Editing an antibody against ribonuclease VapC

The target was ribonuclease VapC from Euryarchaeota: MFLDTSAVIELFLGTEKGKRVLESIKEEEAFISIITYAEVAMWCKREGKDFEIWRENVEKITSVVDLDPQIAYDAANITFEAKQKDKSFGIIDGIILASARSVNQRLITKDKHFEGFSDVVIL

The starting antibody Fv, numbered sequentially along each chain, was: VH: QVQLQQSGAEVKKPGESLKISCEASGYSFTDYWIGWVRQMPGKGLEWMGIIYPGDSDTRYSPPFQGQVTITADRSITTAYLEWSSLKASDTAMYYCAREGDFPAIGSFDPWGQGTLVTVSS VL: DIQMTQSPDSLAVSLGERATINCESSQTLQSKRVDIIDLAWYQQKPGQPPKLLISWGSFRLSGVPDRFSGSGSGTSFTLTISSLQAEDVAVYYCQQGLNDIYTFGQGTRLEIK

Predicted complex (target, then binder):
Amino acid sequence: MFLDTSAVIELFLGTEKGKRVLESIKEEEAFISIITYAEVAMWCKREGKDFEIWRENVEKITSVVDLDPQIAYDAANITFEAKQKDKSFGIIDGIILASARSVNQRLITKDKHFEGFSDVVIL
Amino acid sequence: QVQLQQSGAEVKKPGESLKISCEASGYSFTDYWIGWVRQMPGKGLEWMGIIYPGDSDTRYSPPFQGQVTITADRSITTAYLEWSSLKASDTAMYYCAREGDFPAIGSFDPWGQGTLVTVSS
Amino acid sequence: DIQMTQSPDSLAVSLGERATINCESSQTLQSKRVDIIDLAWYQQKPGQPPKLLISWGSFRLSGVPDRFSGSGSGTSFTLTISSLQAEDVAVYYCQQGLNDIYTFGQGTRLEIK
């Protein structure tokens, strides 16, 4: 499975949804985008949380997918098509979904922007 | 800072009712499980149950099922432990504790200061 | 119903020496895919609430001294204090949280020899 930043924050907070994610991590490989590091770091600054504690611990249970030219190109295609139906769908959303596809994983998210994609599970 | 402030010590007689409180602050109350743990004098820790204040999902340890009631009031960010009829064997220290965030999921952090309940004739 | 058994019930260790506390579960706490163990260690000093030291078998919490470490796999787990300090005199508990059911070990009292 591939986790976006919203799912990772639920995991970090230990919410009911975060506990569901944790149980899934025990059964199947979990991936995150390198972009999620930036988003979680910003969230940590806003919430007074320690990003380094998060990073050290999450790296033990997830694999990071780097942004490369192919993912960037695929993200542009996804975003262009998605904006035809939802103007609020952004390039970061496209990068996340393209990254998930690059490792053949379904995307796990709280964001309803991704409704209608067959390879996305809404939490 | 995340804090759990418990109500003060209680001295009761067998058969009396009691409701003790755990007031939470410094975090989103509805997003975390809160549990209750008993420690009888000179004894170890015993998990009694937990509640998720977001939807009131409540789970009890089998020995405590039907013996106590765990509730939460979201408007004042407070969890409760209640007995309808106390026994002398209920004499113990009672802690509330929040289930931790990552990496402490499945564990308790932080803990309240404890509420001593003494039940004697 | 997961039973948690600690050993020894008490031990005395000289200052600066290594202390080892064992915990055994009636069933595995080990995840098959990732190195997550549903096991925590707590320290409780007299008149104080328990303090979480280690979660997930080996994950040291913020502010916990480096001399504390957790290890083990399957059903057998260990808390190690590499160089005992005076402030480490306490009762130590292991705890499992599998399937939102929580069970504590009976506790191990640690004293200075």

All structures and binding outcomes here were predicted, and none was measured.

With heavy-chain D101N and light-chain R33N, predicted binding rose, and this mutant became the incumbent, the design carried forward. Heavy-chain N101 shed a charge and stayed against hydrophobic target L13. The shorter light-chain N33 let go of target E28 and E29, kept a hydrogen bond to the I25 backbone and added a backbone bond with K26. Either edit could have been responsible.

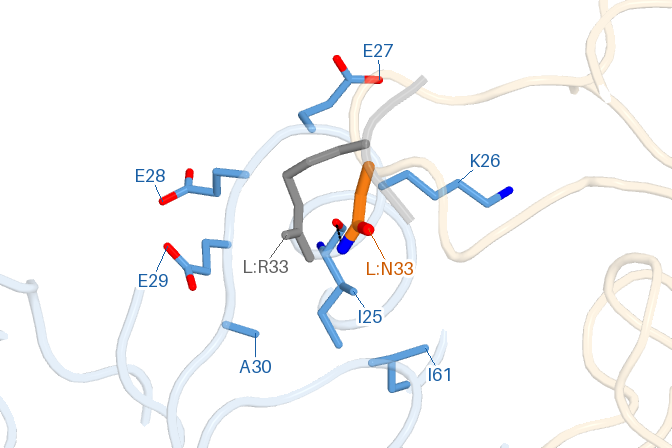
Light-chain R33N near target I25, K26 and E28, with the old side chain gray, the new one orange and target residues blue. Each close-up shows one of several predicted models, with close polar atoms joined by dashes; the text counts only contacts that most of the models share.

The mutant carrying heavy-chain Y32R and F102H with light-chain D38N had far lower predicted affinity than the incumbent. It could not be placed reliably on the target. The edits endangered, respectively, contact with target L13, hydrophobic packing against L11, F12 and I61, and a salt bridge to K26.

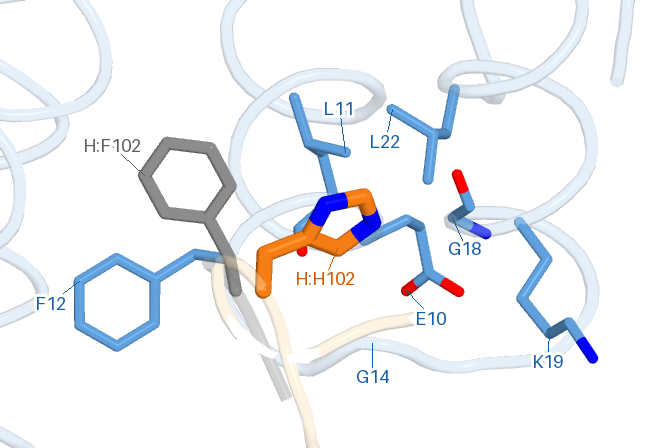
Heavy-chain F102H, overlaid on the earlier design's pose, near target L11 and F12.

According to the prediction, light-chain S31A and N33R likely left binding unchanged, and the incumbent stayed. Alanine still rested against target K26, while arginine recovered its contacts with target E28 and E29. This hinted that the first mutant's gain had not depended on removing that arginine.

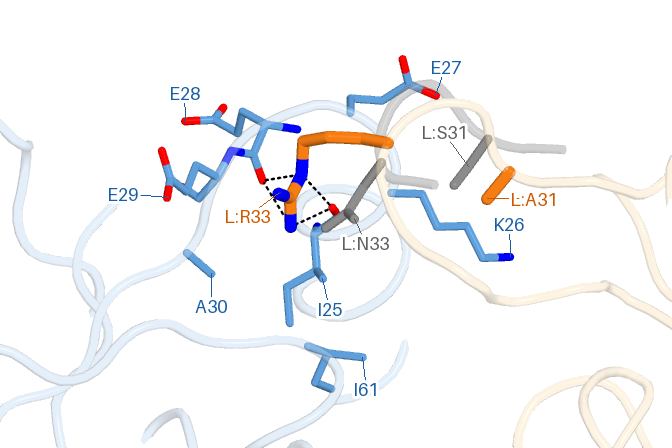
Light-chain N33R and S31A beside target I25, K26, E28 and E29.

Given heavy-chain F102Y with light-chain N33D and S62N, predicted binding dropped sharply, and no dependable complex emerged. Tyrosine brought a hydroxyl toward target L11 and F12, and aspartate brought negative charge near target E27 to E29. Light-chain S62 had made no consistent contact. The cause remained unresolved.

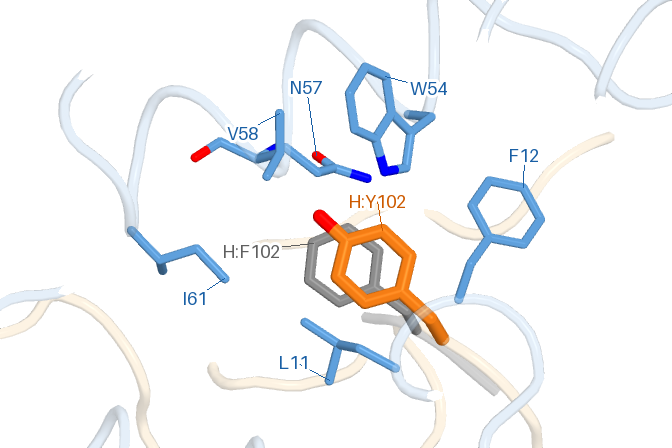
Heavy-chain F102Y among target L11, F12, N57 and I61.

For light-chain I36T and S62A, computed affinity was far lower, with the binding arrangement uncertain. Only the isoleucine had steadily touched the target, at K26 and I61, so putting a smaller, polar threonine against those hydrocarbon surfaces was the likelier cause.

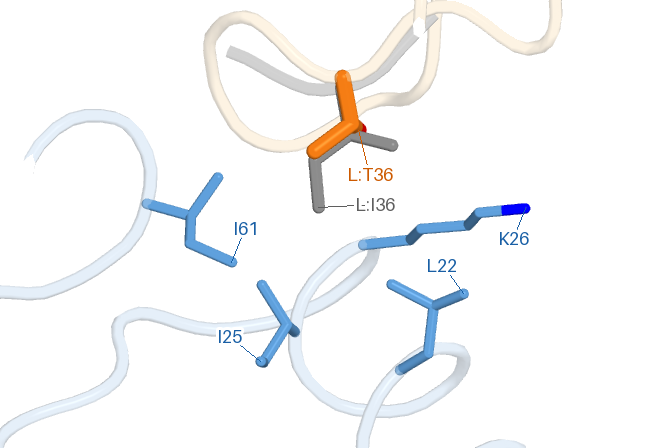
Light-chain I36T near target K26 and I61.

The prediction suggested that heavy-chain Y52L and F102I with light-chain V34I likely enhanced binding, and all three were kept. Heavy-chain L52 still lay against target E16. Heavy-chain I102 traded target I61 for V58 while preserving its backbone hydrogen bond with F12. Light-chain I34, one carbon larger than valine, now reached target I25, K26 and I61, so the two chains may have covered this hydrophobic surface better together.

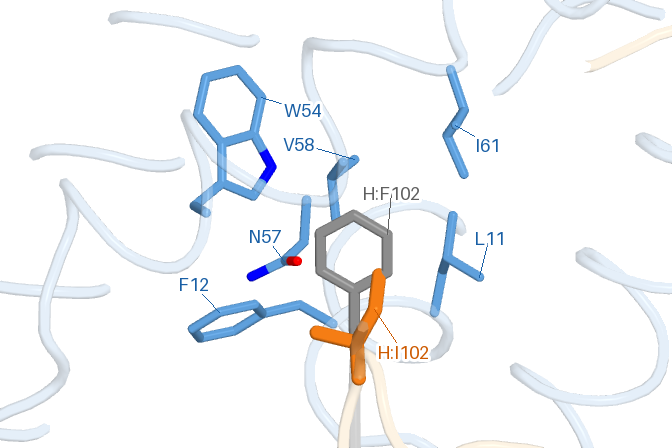
Heavy-chain F102I among target L11, F12, V58 and I61.

With heavy-chain I102W and I105L, predicted binding dropped. Leucine kept the same target neighbours, G14, K19 and L22. Tryptophan reached target I61 but lost V58 and the backbone bond with F12, and heavy-chain P103 left target N57. The bulky ring may have unseated the loop.

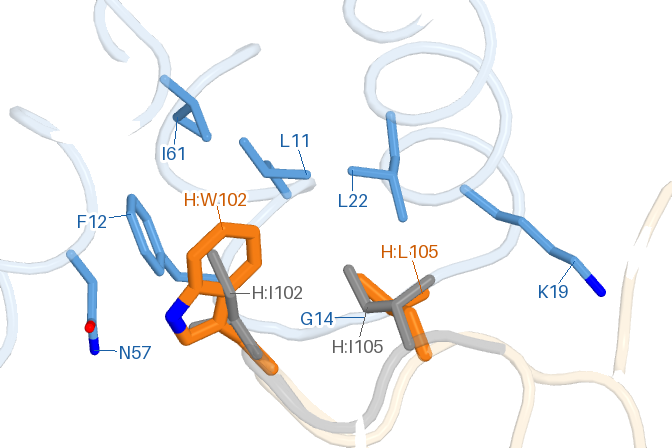
Heavy-chain I102W and I105L near target F12, K19, L22 and N57.

The mutant with heavy-chain L52V and light-chain D100Q had lower expected affinity. Valine only grazed target E16, and glutamine gave up the salt bridge to target K19 for a glancing contact with E23. Heavy-chain D55 also came close to target E16, possibly adding repulsion between the acids.

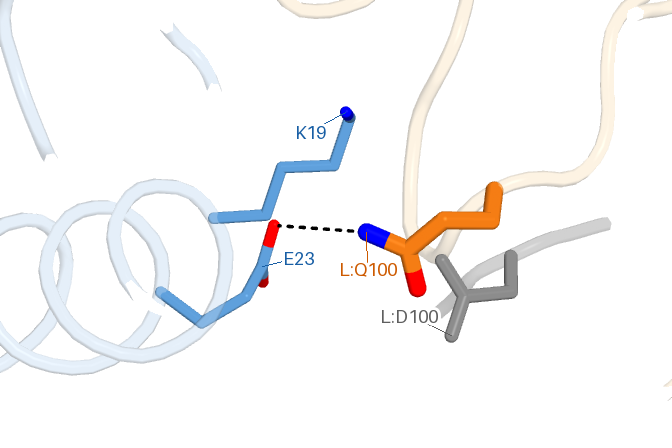
Light-chain D100Q beside target K19 and E23.

As modelled, heavy-chain D31K and E99K with light-chain Y102T likely diminished binding greatly, leaving no trustworthy placement. Heavy-chain D31 had touched target T15 and E16. Target K19 had held a salt bridge with heavy-chain E99 and a hydrogen bond with light-chain Y102, so replacing its acidic partner with another lysine plausibly turned attraction into repulsion.

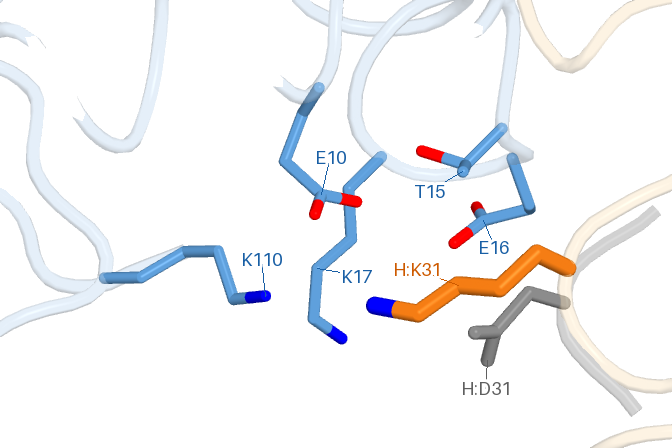
Heavy-chain D31K, overlaid on the earlier design's pose, near target T15 and E16.

Given heavy-chain I102Y and light-chain Y102E, predicted binding stayed level, and neither edit was kept. The new tyrosine lay against target L11 and F12 and hydrogen-bonded to the backbone of N57 instead of F12. The glutamate lost the bond to target K19. Tyrosine was thus tolerable here, a caution against blaming it alone for the fourth mutant.

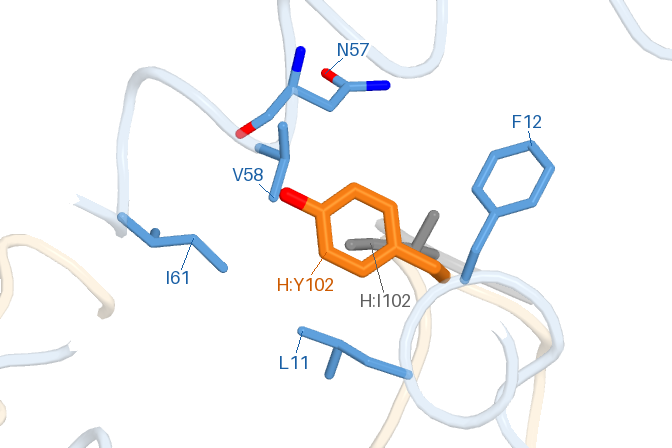
Heavy-chain I102Y among target L11, F12 and N57.

For heavy-chain D31S and E99Y, computed affinity was lower than the incumbent's. Serine retained the backbone bond with target E16 but lost T15. Tyrosine still touched target K19 but could not pair with its charge, and heavy-chain I105 also left that lysine. Packing apparently made a poor substitute for the salt bridge.

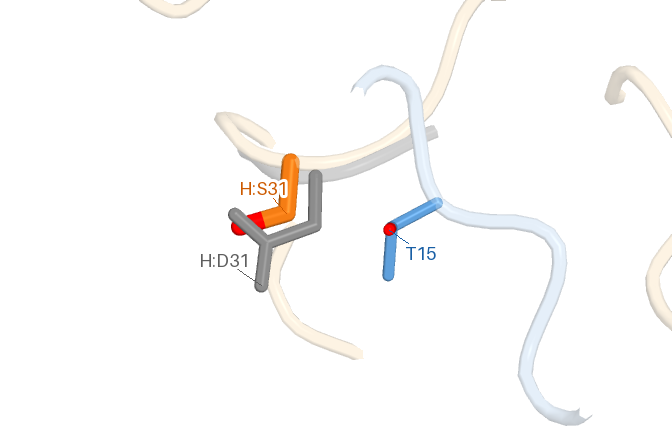
Heavy-chain D31S beside target T15.

By the prediction, light-chain D35I and D100N likely enhanced binding, giving a new incumbent. Isoleucine met hydrophobic target I61, where aspartate had lacked a steady partner. Asparagine exchanged the salt bridge to target K19 for a hydrogen bond, retaining a partner that the longer glutamine had lost. Length may have mattered more than charge there.

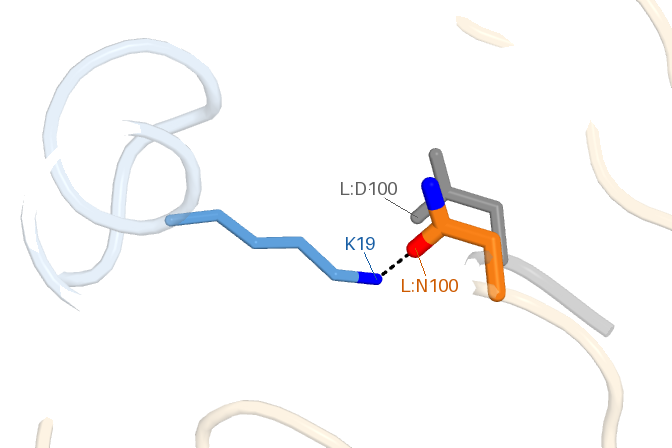
Light-chain D100N beside target K19.

With heavy-chain Y32K and N101S plus light-chain D38P, predicted binding fell steeply. Both new heavy-chain residues hydrogen-bonded to the target L13 backbone, although lysine lacked the tyrosine's packing against L13 and T15. Proline removed the salt bridge to target K26 and may also have strained its loop.

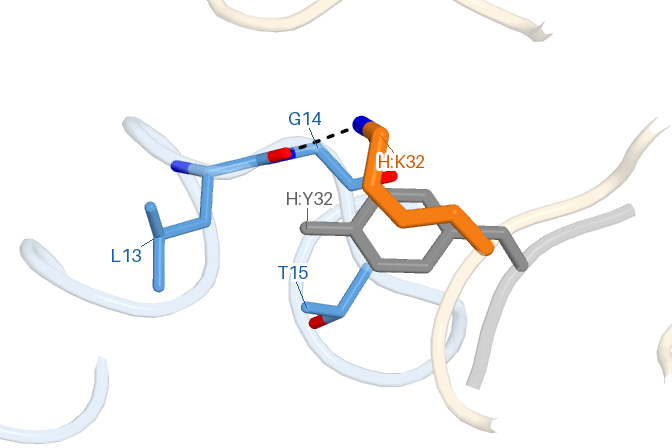
Heavy-chain Y32K near target L13, G14 and T15.

The mutant combining heavy-chain L52R with light-chain S31N and I36V had lower predicted affinity. Arginine gained a salt bridge to target E16, but heavy-chain D31 lost its contacts nearby. Asparagine dropped a hydrogen bond to the target K26 backbone, and valine no longer reached target L22, I25 or I61. These losses apparently outweighed the added charge pairing.

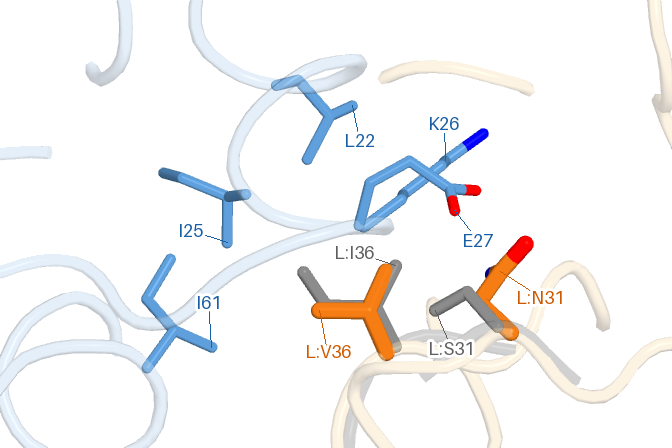
Light-chain I36V and S31N near target L22, I25, K26 and I61.

The calculation indicated that heavy-chain Y32L and I102L likely enhanced binding, and both were carried forward. Heavy-chain L32 touched only target G14, while heavy-chain L102 kept target N57 and the F12 backbone bond but lost L11 and V58. These sparser contacts did not explain the gain. New hydrogen bonds, from heavy-chain W33 to target E16 and heavy-chain N101 to the target L13 backbone, may have contributed.

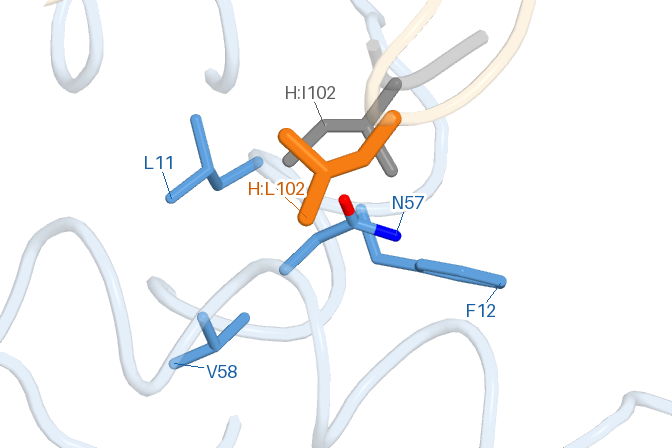
Heavy-chain I102L among target L11, F12, N57 and V58.

Given light-chain D38Q and F59Y, expected binding dropped sharply. Glutamine offered target K26 a neutral hydrogen bond in place of a salt bridge, and tyrosine kept target N57 but lost K60. The missing charge was a plausible cause, since every mutant replacing this aspartate had fared far worse.

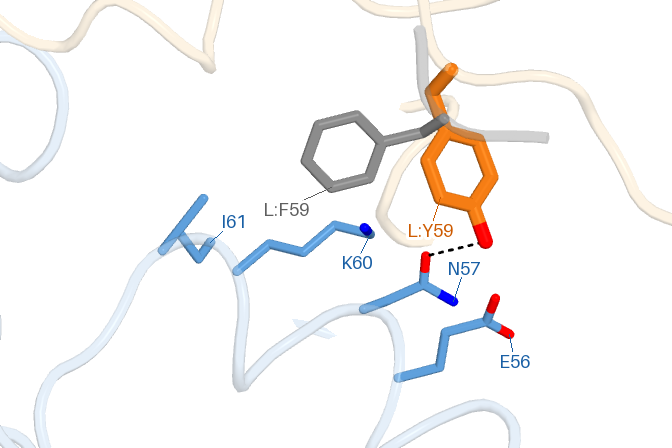
Light-chain F59Y near target N57 and K60.

For heavy-chain L32N and L52R with light-chain N33K, computed affinity was far lower. Asparagine traded packing against target G14 for a bond to the L13 backbone, which heavy-chain N101 lost. Arginine touched target E16 without a salt bridge, and lysine added contacts with target I25 and I61. These shifts did not account for so large a fall.

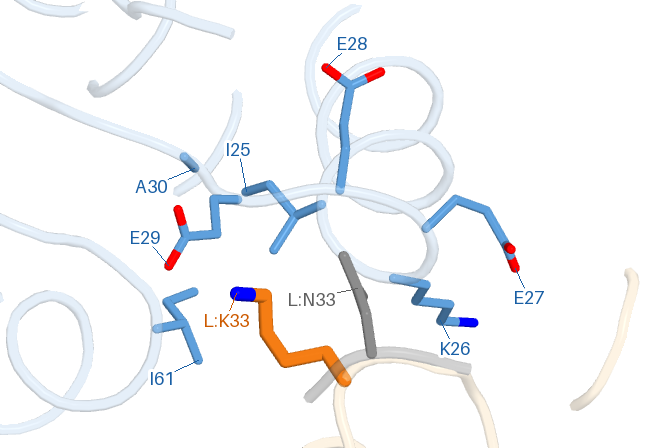
Light-chain N33K near target I25, K26 and I61.

The best design carried heavy-chain Y32L, Y52L, D101N and F102L with light-chain R33N, V34I, D35I and D100N, and was predicted to bind far better than the start: VH: QVQLQQSGAEVKKPGESLKISCEASGYSFTDLWIGWVRQMPGKGLEWMGIILPGDSDTRYSPPFQGQVTITADRSITTAYLEWSSLKASDTAMYYCAREGNLPAIGSFDPWGQGTLVTVSS VL: DIQMTQSPDSLAVSLGERATINCESSQTLQSKNIIIIDLAWYQQKPGQPPKLLISWGSFRLSGVPDRFSGSGSGTSFTLTISSLQAEDVAVYYCQQGLNNIYTFGQGTRLEIK

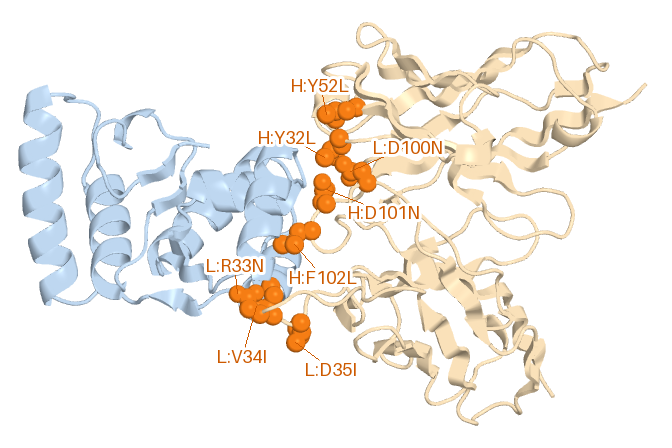
The final complex, with the target pale blue, the binder pale orange and side chains differing from the start as orange spheres.

Because edits always came in groups, the preferences at single positions remained inferences. The predictions favored an acid for each of two target lysines: heavy-chain E99 for K19 and light-chain D38 for K26. A second partner for target K19, at light-chain position 100, could be a short, neutral asparagine.

They also favored hydrophobic side chains across the target's helices. Leucine or isoleucine at heavy-chain position 102 kept the backbone bond with target F12, heavy-chain I105 covered target L11 and L22, light-chain I36 and W56 met target I61, and light-chain F59 lay against target N57 and K60. Along target L13 to E16, the preferred combination was leucine at heavy-chain positions 32 and 52 with asparagine at 101.

The predictions argued against removing either key acid, shrinking light-chain I36, putting tryptophan at heavy-chain position 102, or placing positive charge at heavy-chain positions 32 and 52, even when it made a new salt bridge.